Mutating a nanobody against a Capnocytophaga DUF4286 protein

Our target is a DUF4286 domain-containing protein from Capnocytophaga: MYIYNLTSVVSIEVQKQWLDWLKNEYALSIKNKGQIDEIRVFKILNLEKEHTYAIHHQTSSPQNLMSFIQEDIPKIQAECFRKFSDKVLMFGTELKEIEL

Our starting binder is this nanobody: DVQLVESGGGLVQPGGSLRLSCAASGFTSDYYVQGWFRQAPGKEREFIGAIPVVLGTTYYADSEQGRFTISRDNSKNTLYLQMNSLRPEDTAVYYCAKIRGFFSPRNAEDYVDYWGQGTLVTVSS

The site is largely a set of target strands carrying Tyr4, Leu6, Val9, Leu89, Met90 and Phe91. Helical Ile73 and Gln77 border it, as do loop residues Glu50, Asp86 and Lys87. Numbering is sequential along each chain and follows no antibody scheme.

At the outset, the binder's CDR1 loop rests Tyr31 on target Val9, Ser11 and Leu89. CDR2 gathers Pro52, Leu55 and Tyr59 around target Phe91, which Phe103 of CDR3 also touches.

Every structure and outcome here comes from computation, with no affinity measured. Each design is made from, and compared with, the best so far, which we call the template.

1. Y31W+R100H ranks lower than the starting template. A bulkier indole replaces Tyr31 against target Val9, Ser11 and Leu89, and histidine replaces an arginine that only grazes the target. The binder cannot be placed reliably, so we have no new contacts to explain the drop.

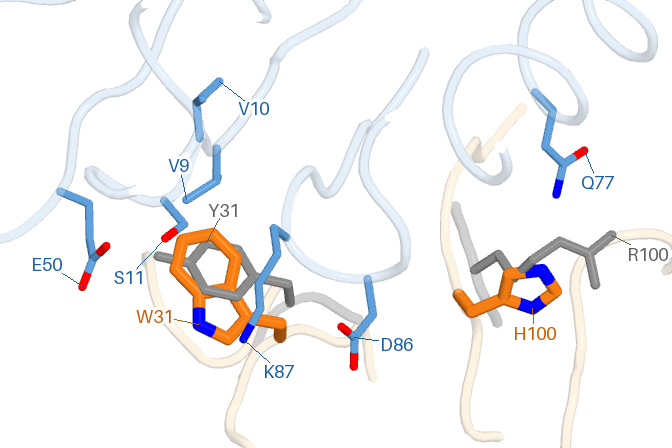
Y31W+R100H near target Val9, Ser11 and Gln77, with old side chains gray, new ones orange and target residues blue. Here and below, any dashes link polar atoms that lie close in one sampled model; some don't hold up in repeat predictions, and the text doesn't count them.

2. D30R+F102Q ranks about level, and the template stays. Arg30 makes a salt bridge to target Glu50, where Asp30 had no lasting contact. Phe102 only brushed target Met90, whereas Gln102 bonds to it backbone to backbone and also engages target Gln77. Added contacts need not improve a prediction.

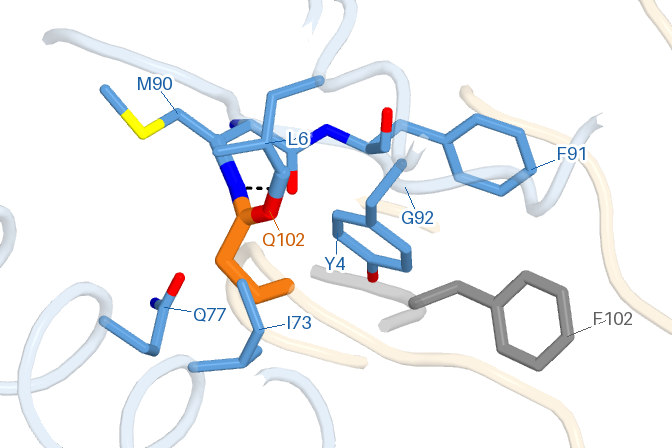
F102Q near target Gln77 and Met90, with the old binder overlaid on the new pose.

3. D30R+Y31R outperforms the template in silico, and both mutations carry forward. Arg31 keeps the tyrosine's packing, adds target Lys87, forms a salt bridge with Glu50 and hydrogen-bonds to the backbone of Asp86 and Lys87. Binder Ser29 loses its bond to target Asp86. Arginine's long stem and charged tip plausibly suit this hydrophobic patch with its polar rim. Arg30 makes no stable contact, though we cannot separate the two contributions.

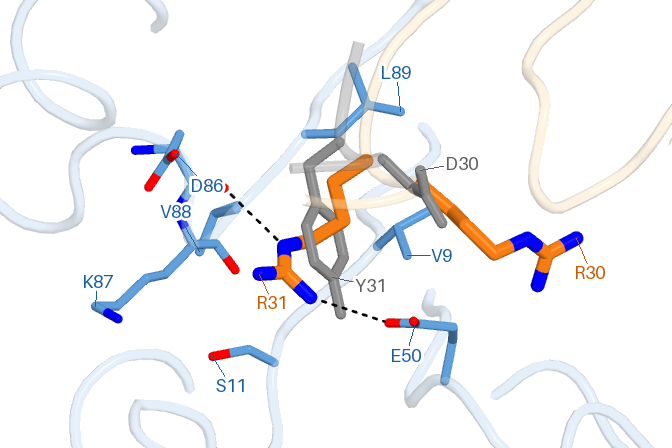
D30R+Y31R near target Val9, Glu50, Asp86 and Lys87.

4. R31N+F102H is a far poorer predicted binder. No dependable pose emerges, so we can only infer why. Asparagine is neutral and probably too short to reproduce Arg31's polar network, while histidine alters a position whose backbone pairs with target Gly92.

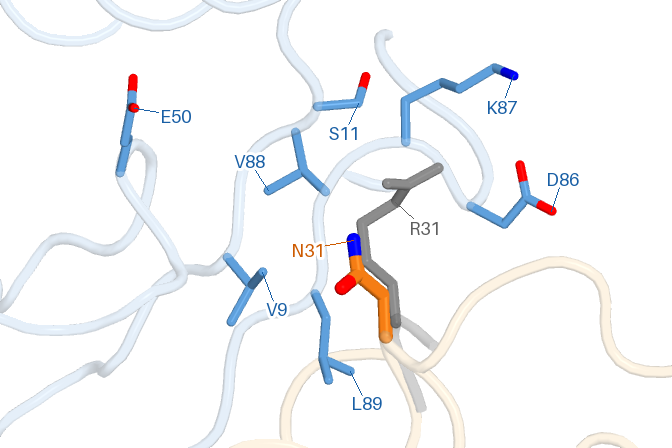
R31N near target Glu50, Asp86 and Lys87.

5. R31Q+R100Q also ranks far lower, again without a trustworthy pose. Glutamine can donate hydrogen bonds but cannot replace the salt bridge to target Glu50. The binder also loses Arg100, which skimmed target Gln77, Leu89 and Met90, so either mutation could be responsible.

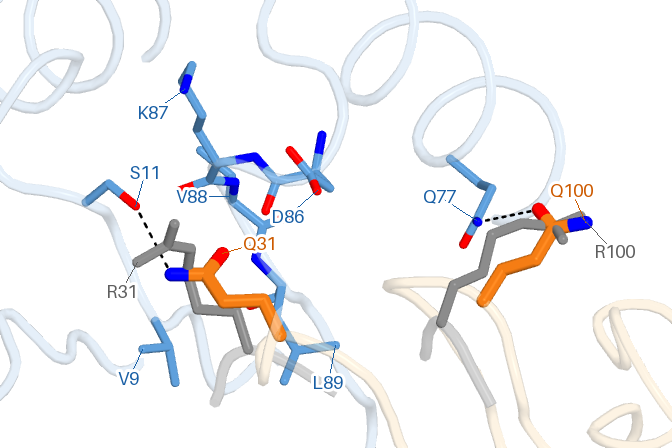
R31Q+R100Q near target Val9, Gln77 and Leu89.

6. R31Y+P52I is predicted to be harmless but no advance, so the template stands. Tyr31 keeps the packing and gives up arginine's polar bonds, while binder Arg30 takes over target Glu50 and binder Ser29 regains target Asp86. Ile52 touches target Leu89 as well as Phe91. These gains may compensate, suggesting that Arg31 is replaceable in some settings.

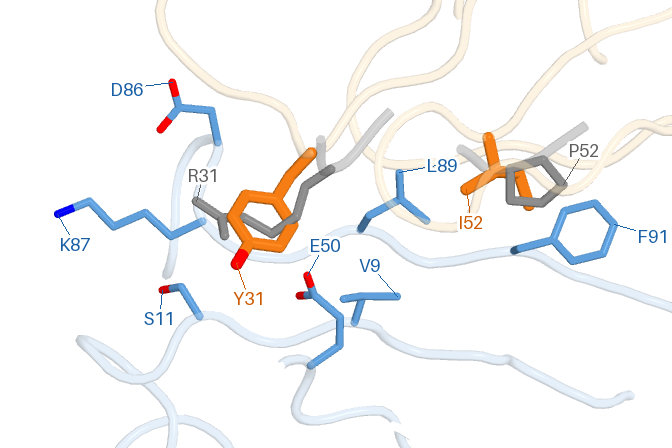
R31Y+P52I near target Glu50, Leu89 and Phe91.

7. F103L+N107R is expected to reduce affinity sharply. In the template, Phe103 nestles among target Leu6, Ile73, Gln77 and Met90, while Asn107 has no lasting partner. Leucine may fill that space less well, but the new placement is too uncertain to tell, and the added charge may matter too.

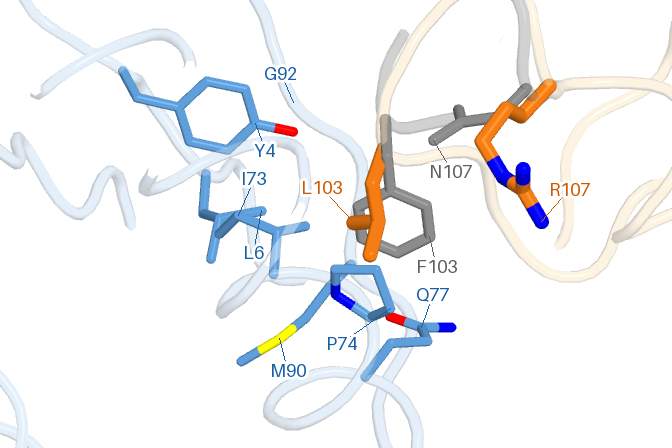
F103L+N107R near target Leu6, Ile73 and Met90.

8. P52F+Y59N underperforms in silico. Where Pro52 touched only target Phe91, Phe52 also reaches Val9, Leu89 and Met90. Asn59 keeps target Phe91 but loses Thr93. The pose shifts, with binder Arg31 and Val54 leaving target Val9 and binder Val33 leaving target Leu89. The large ring may win its contacts by displacing its neighbors.

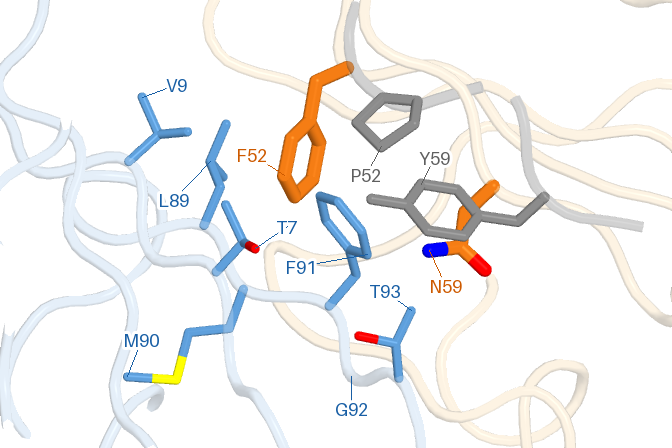
P52F+Y59N near target Val9, Leu89, Phe91 and Thr93.

9. I99L+D110N ranks far higher and becomes the template. Neither CDR3 position holds a steady target contact before or after. Elsewhere, binder Phe103 regains target Phe91, and binder Tyr59 leaves target Thr93. Reshaping one side chain and removing a negative charge might settle the loop, but the contacts do not explain so large a gain.

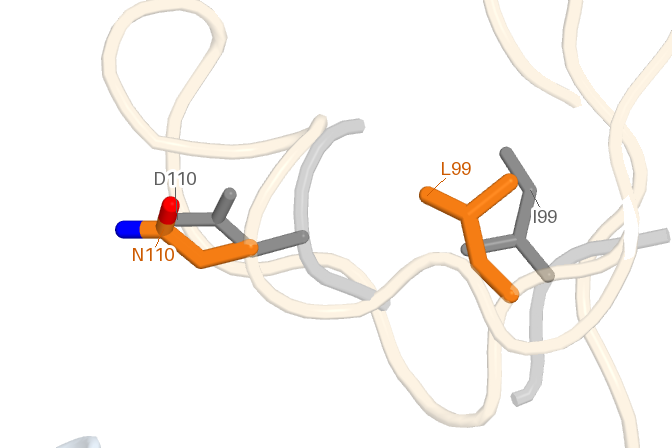
I99L+D110N, with no target residue close enough to draw.

10. Y59D+R106G is predicted to be harmful. Asp59 loses the tyrosine's packing against target Phe91, and Gly106 gives up a faint contact with target Glu94. A carboxylate is a poor partner for a hydrophobic ring, and glycine may loosen CDR3, so both could contribute.

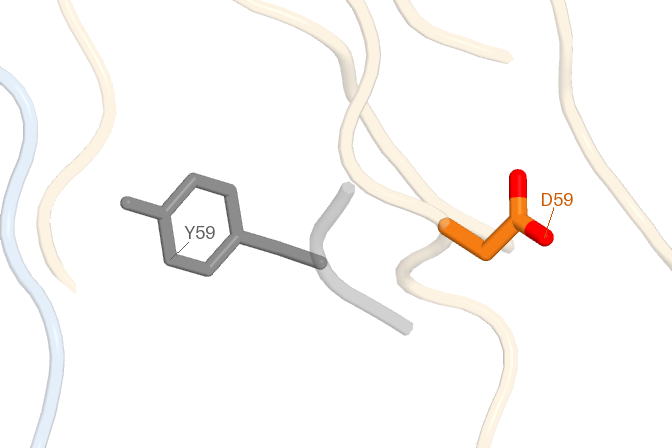
Y59D, with the old binder overlaid on the new pose and no target residue close enough to draw.

11. Y32F+R100E underperforms by a wide margin in silico. Both positions still only graze the target, but binder Arg31 comes off target Leu89 and binder Phe103 off target Phe91. The charge reversal or the missing hydroxyl may act indirectly, by disturbing the loops.

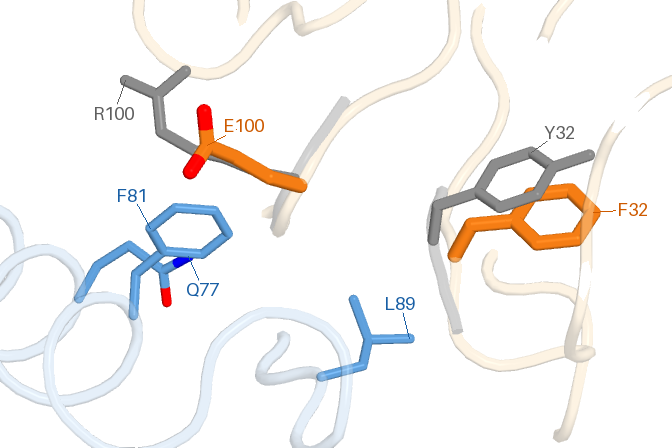
Y32F+R100E near target Gln77, Phe81 and Leu89.

12. P52I+F103L is a poorer predicted binder. Ile52 meets target Phe91 as proline did. Leu103 keeps the backbone hydrogen bond to target Tyr4 but no longer reaches Leu6. Since P52I was tolerated in design 6, albeit in different company, the lost ring is the likelier cause.

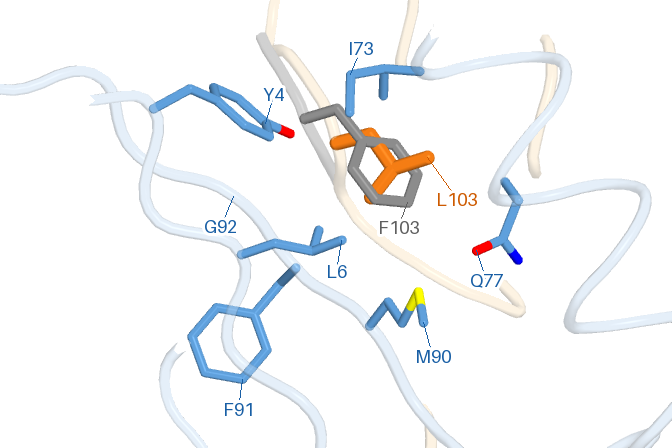
F103L near target Tyr4, Leu6 and Phe91.

13. With T28F+Y111R, the design ranks far lower. Phe28 loses threonine's light touch on target Asp86, and Arg111 trades tyrosine's packing against target Gln77 for a hydrogen bond. An exposed bond competes with water and may be a poor substitute for an aromatic face, though Phe28 could share the blame.

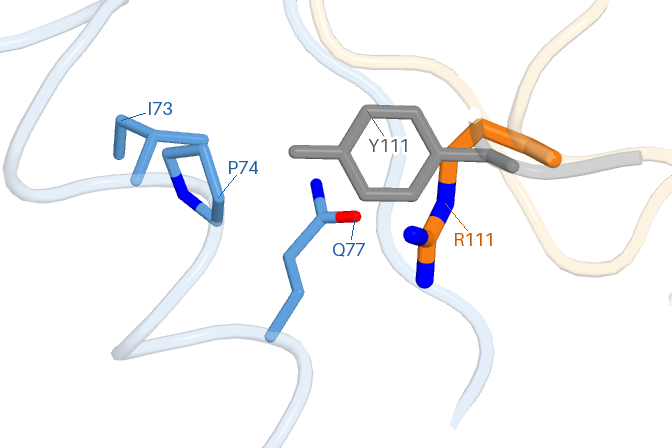
Y111R near target Ile73, Pro74 and Gln77.

14. R31Y+R100S is expected to reduce affinity greatly. Tyr31 packs broadly but lacks arginine's polar bonds, and binder Ser29 and Arg30 again step in at target Asp86 and Glu50. Ser100 gains a hydrogen bond to target Gln77. Because design 6 tolerated R31Y, suspicion falls on losing Arg100, although its slight contacts do not show why.

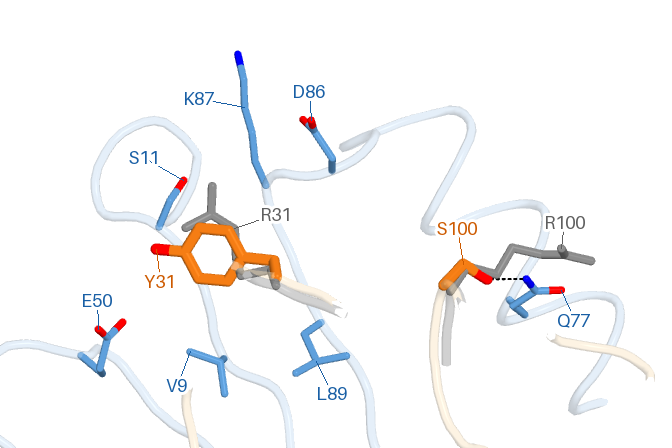
R31Y+R100S near target Glu50, Gln77 and Asp86.

15. F102L+F103L is predicted to be very harmful. Leu102 preserves the backbone pairing with target Met90 and Gly92, and Leu103 keeps the bond to target Tyr4 but loses Phe91. With those bonds intact, we may infer that aromatic bulk matters at one or both positions.

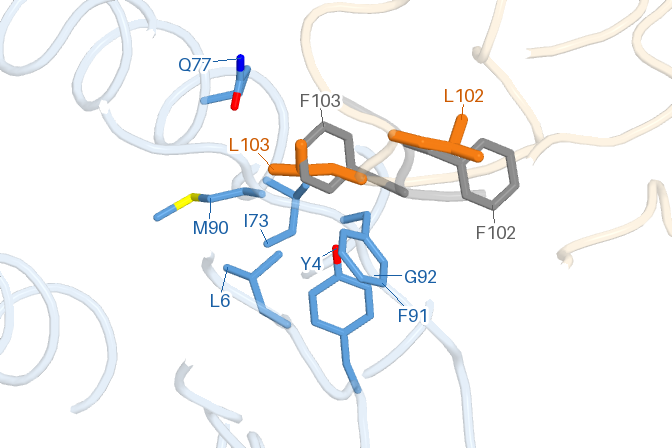
F102L+F103L near target Tyr4, Met90, Phe91 and Gly92.

16. F103L+S104N ranks far below the template. Asn104 settles against target Ile69, which serine only brushed, while Leu103 loses target Leu6. The contact that leucine forfeits varies between designs, as we might expect if it is too small to span this patch.

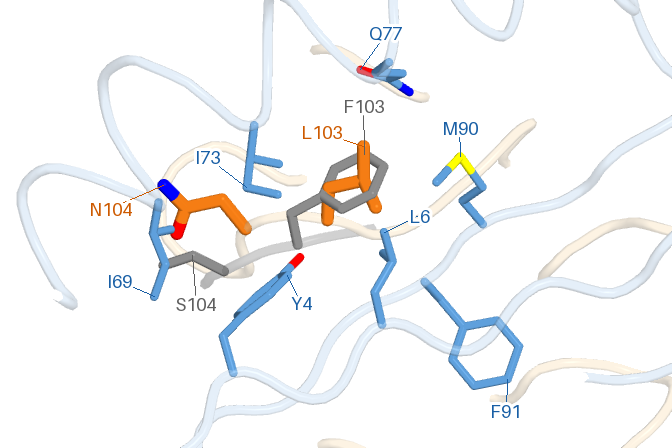
F103L+S104N near target Leu6, Ile69 and Ile73.

The best overall is design 9, carrying D30R+Y31R+I99L+D110N. It ranks far above the start, and its predicted interface is moderately confident.

Here is its sequence: DVQLVESGGGLVQPGGSLRLSCAASGFTSRRYVQGWFRQAPGKEREFIGAIPVVLGTTYYADSEQGRFTISRDNSKNTLYLQMNSLRPEDTAVYYCAKLRGFFSPRNAENYVDYWGQGTLVTVSS

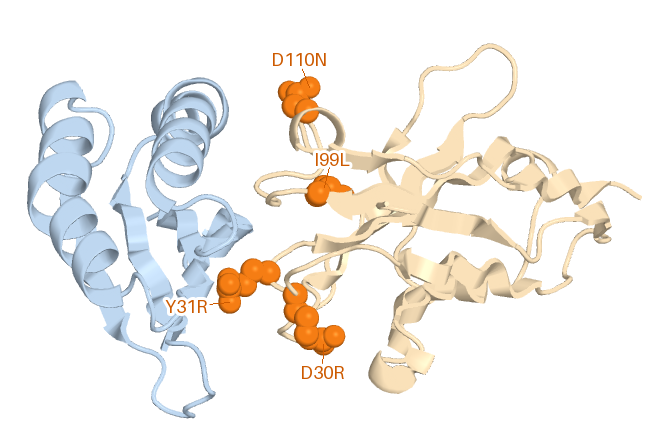
The final complex, with the target pale blue, the binder pale orange and side chains that differ from the start as orange spheres.

So what does this target want? The predictions favor a CDR3 whose backbone at Phe102 pairs with target Met90 and Gly92, and whose Phe103 ring spans target Leu6, Ile73, Gln77, Met90 and Phe91. They favor an aromatic Tyr111 against target Gln77. In CDR2, they favor compact Pro52, hydrophobic Leu55 and aromatic Tyr59 around target Phe91, with binder Val54 on target Val9.

At binder position 31, the preference is for a large side chain. Arginine both packs and reaches target Glu50, Asp86 and Lys87, though tyrosine can serve in one setting. Away from the contacts, binder Leu99 and Asn110 are favored as a pair.

The predictions argue against leucine at binder position 103, neutral amides at 31, small polar residues at 59 and perhaps a bulky ring at 52. Every design replacing binder Arg100 also ranks lower, so a residue with little contact is not necessarily free to change. Because all mutations come in pairs, each single-position lesson remains an inference.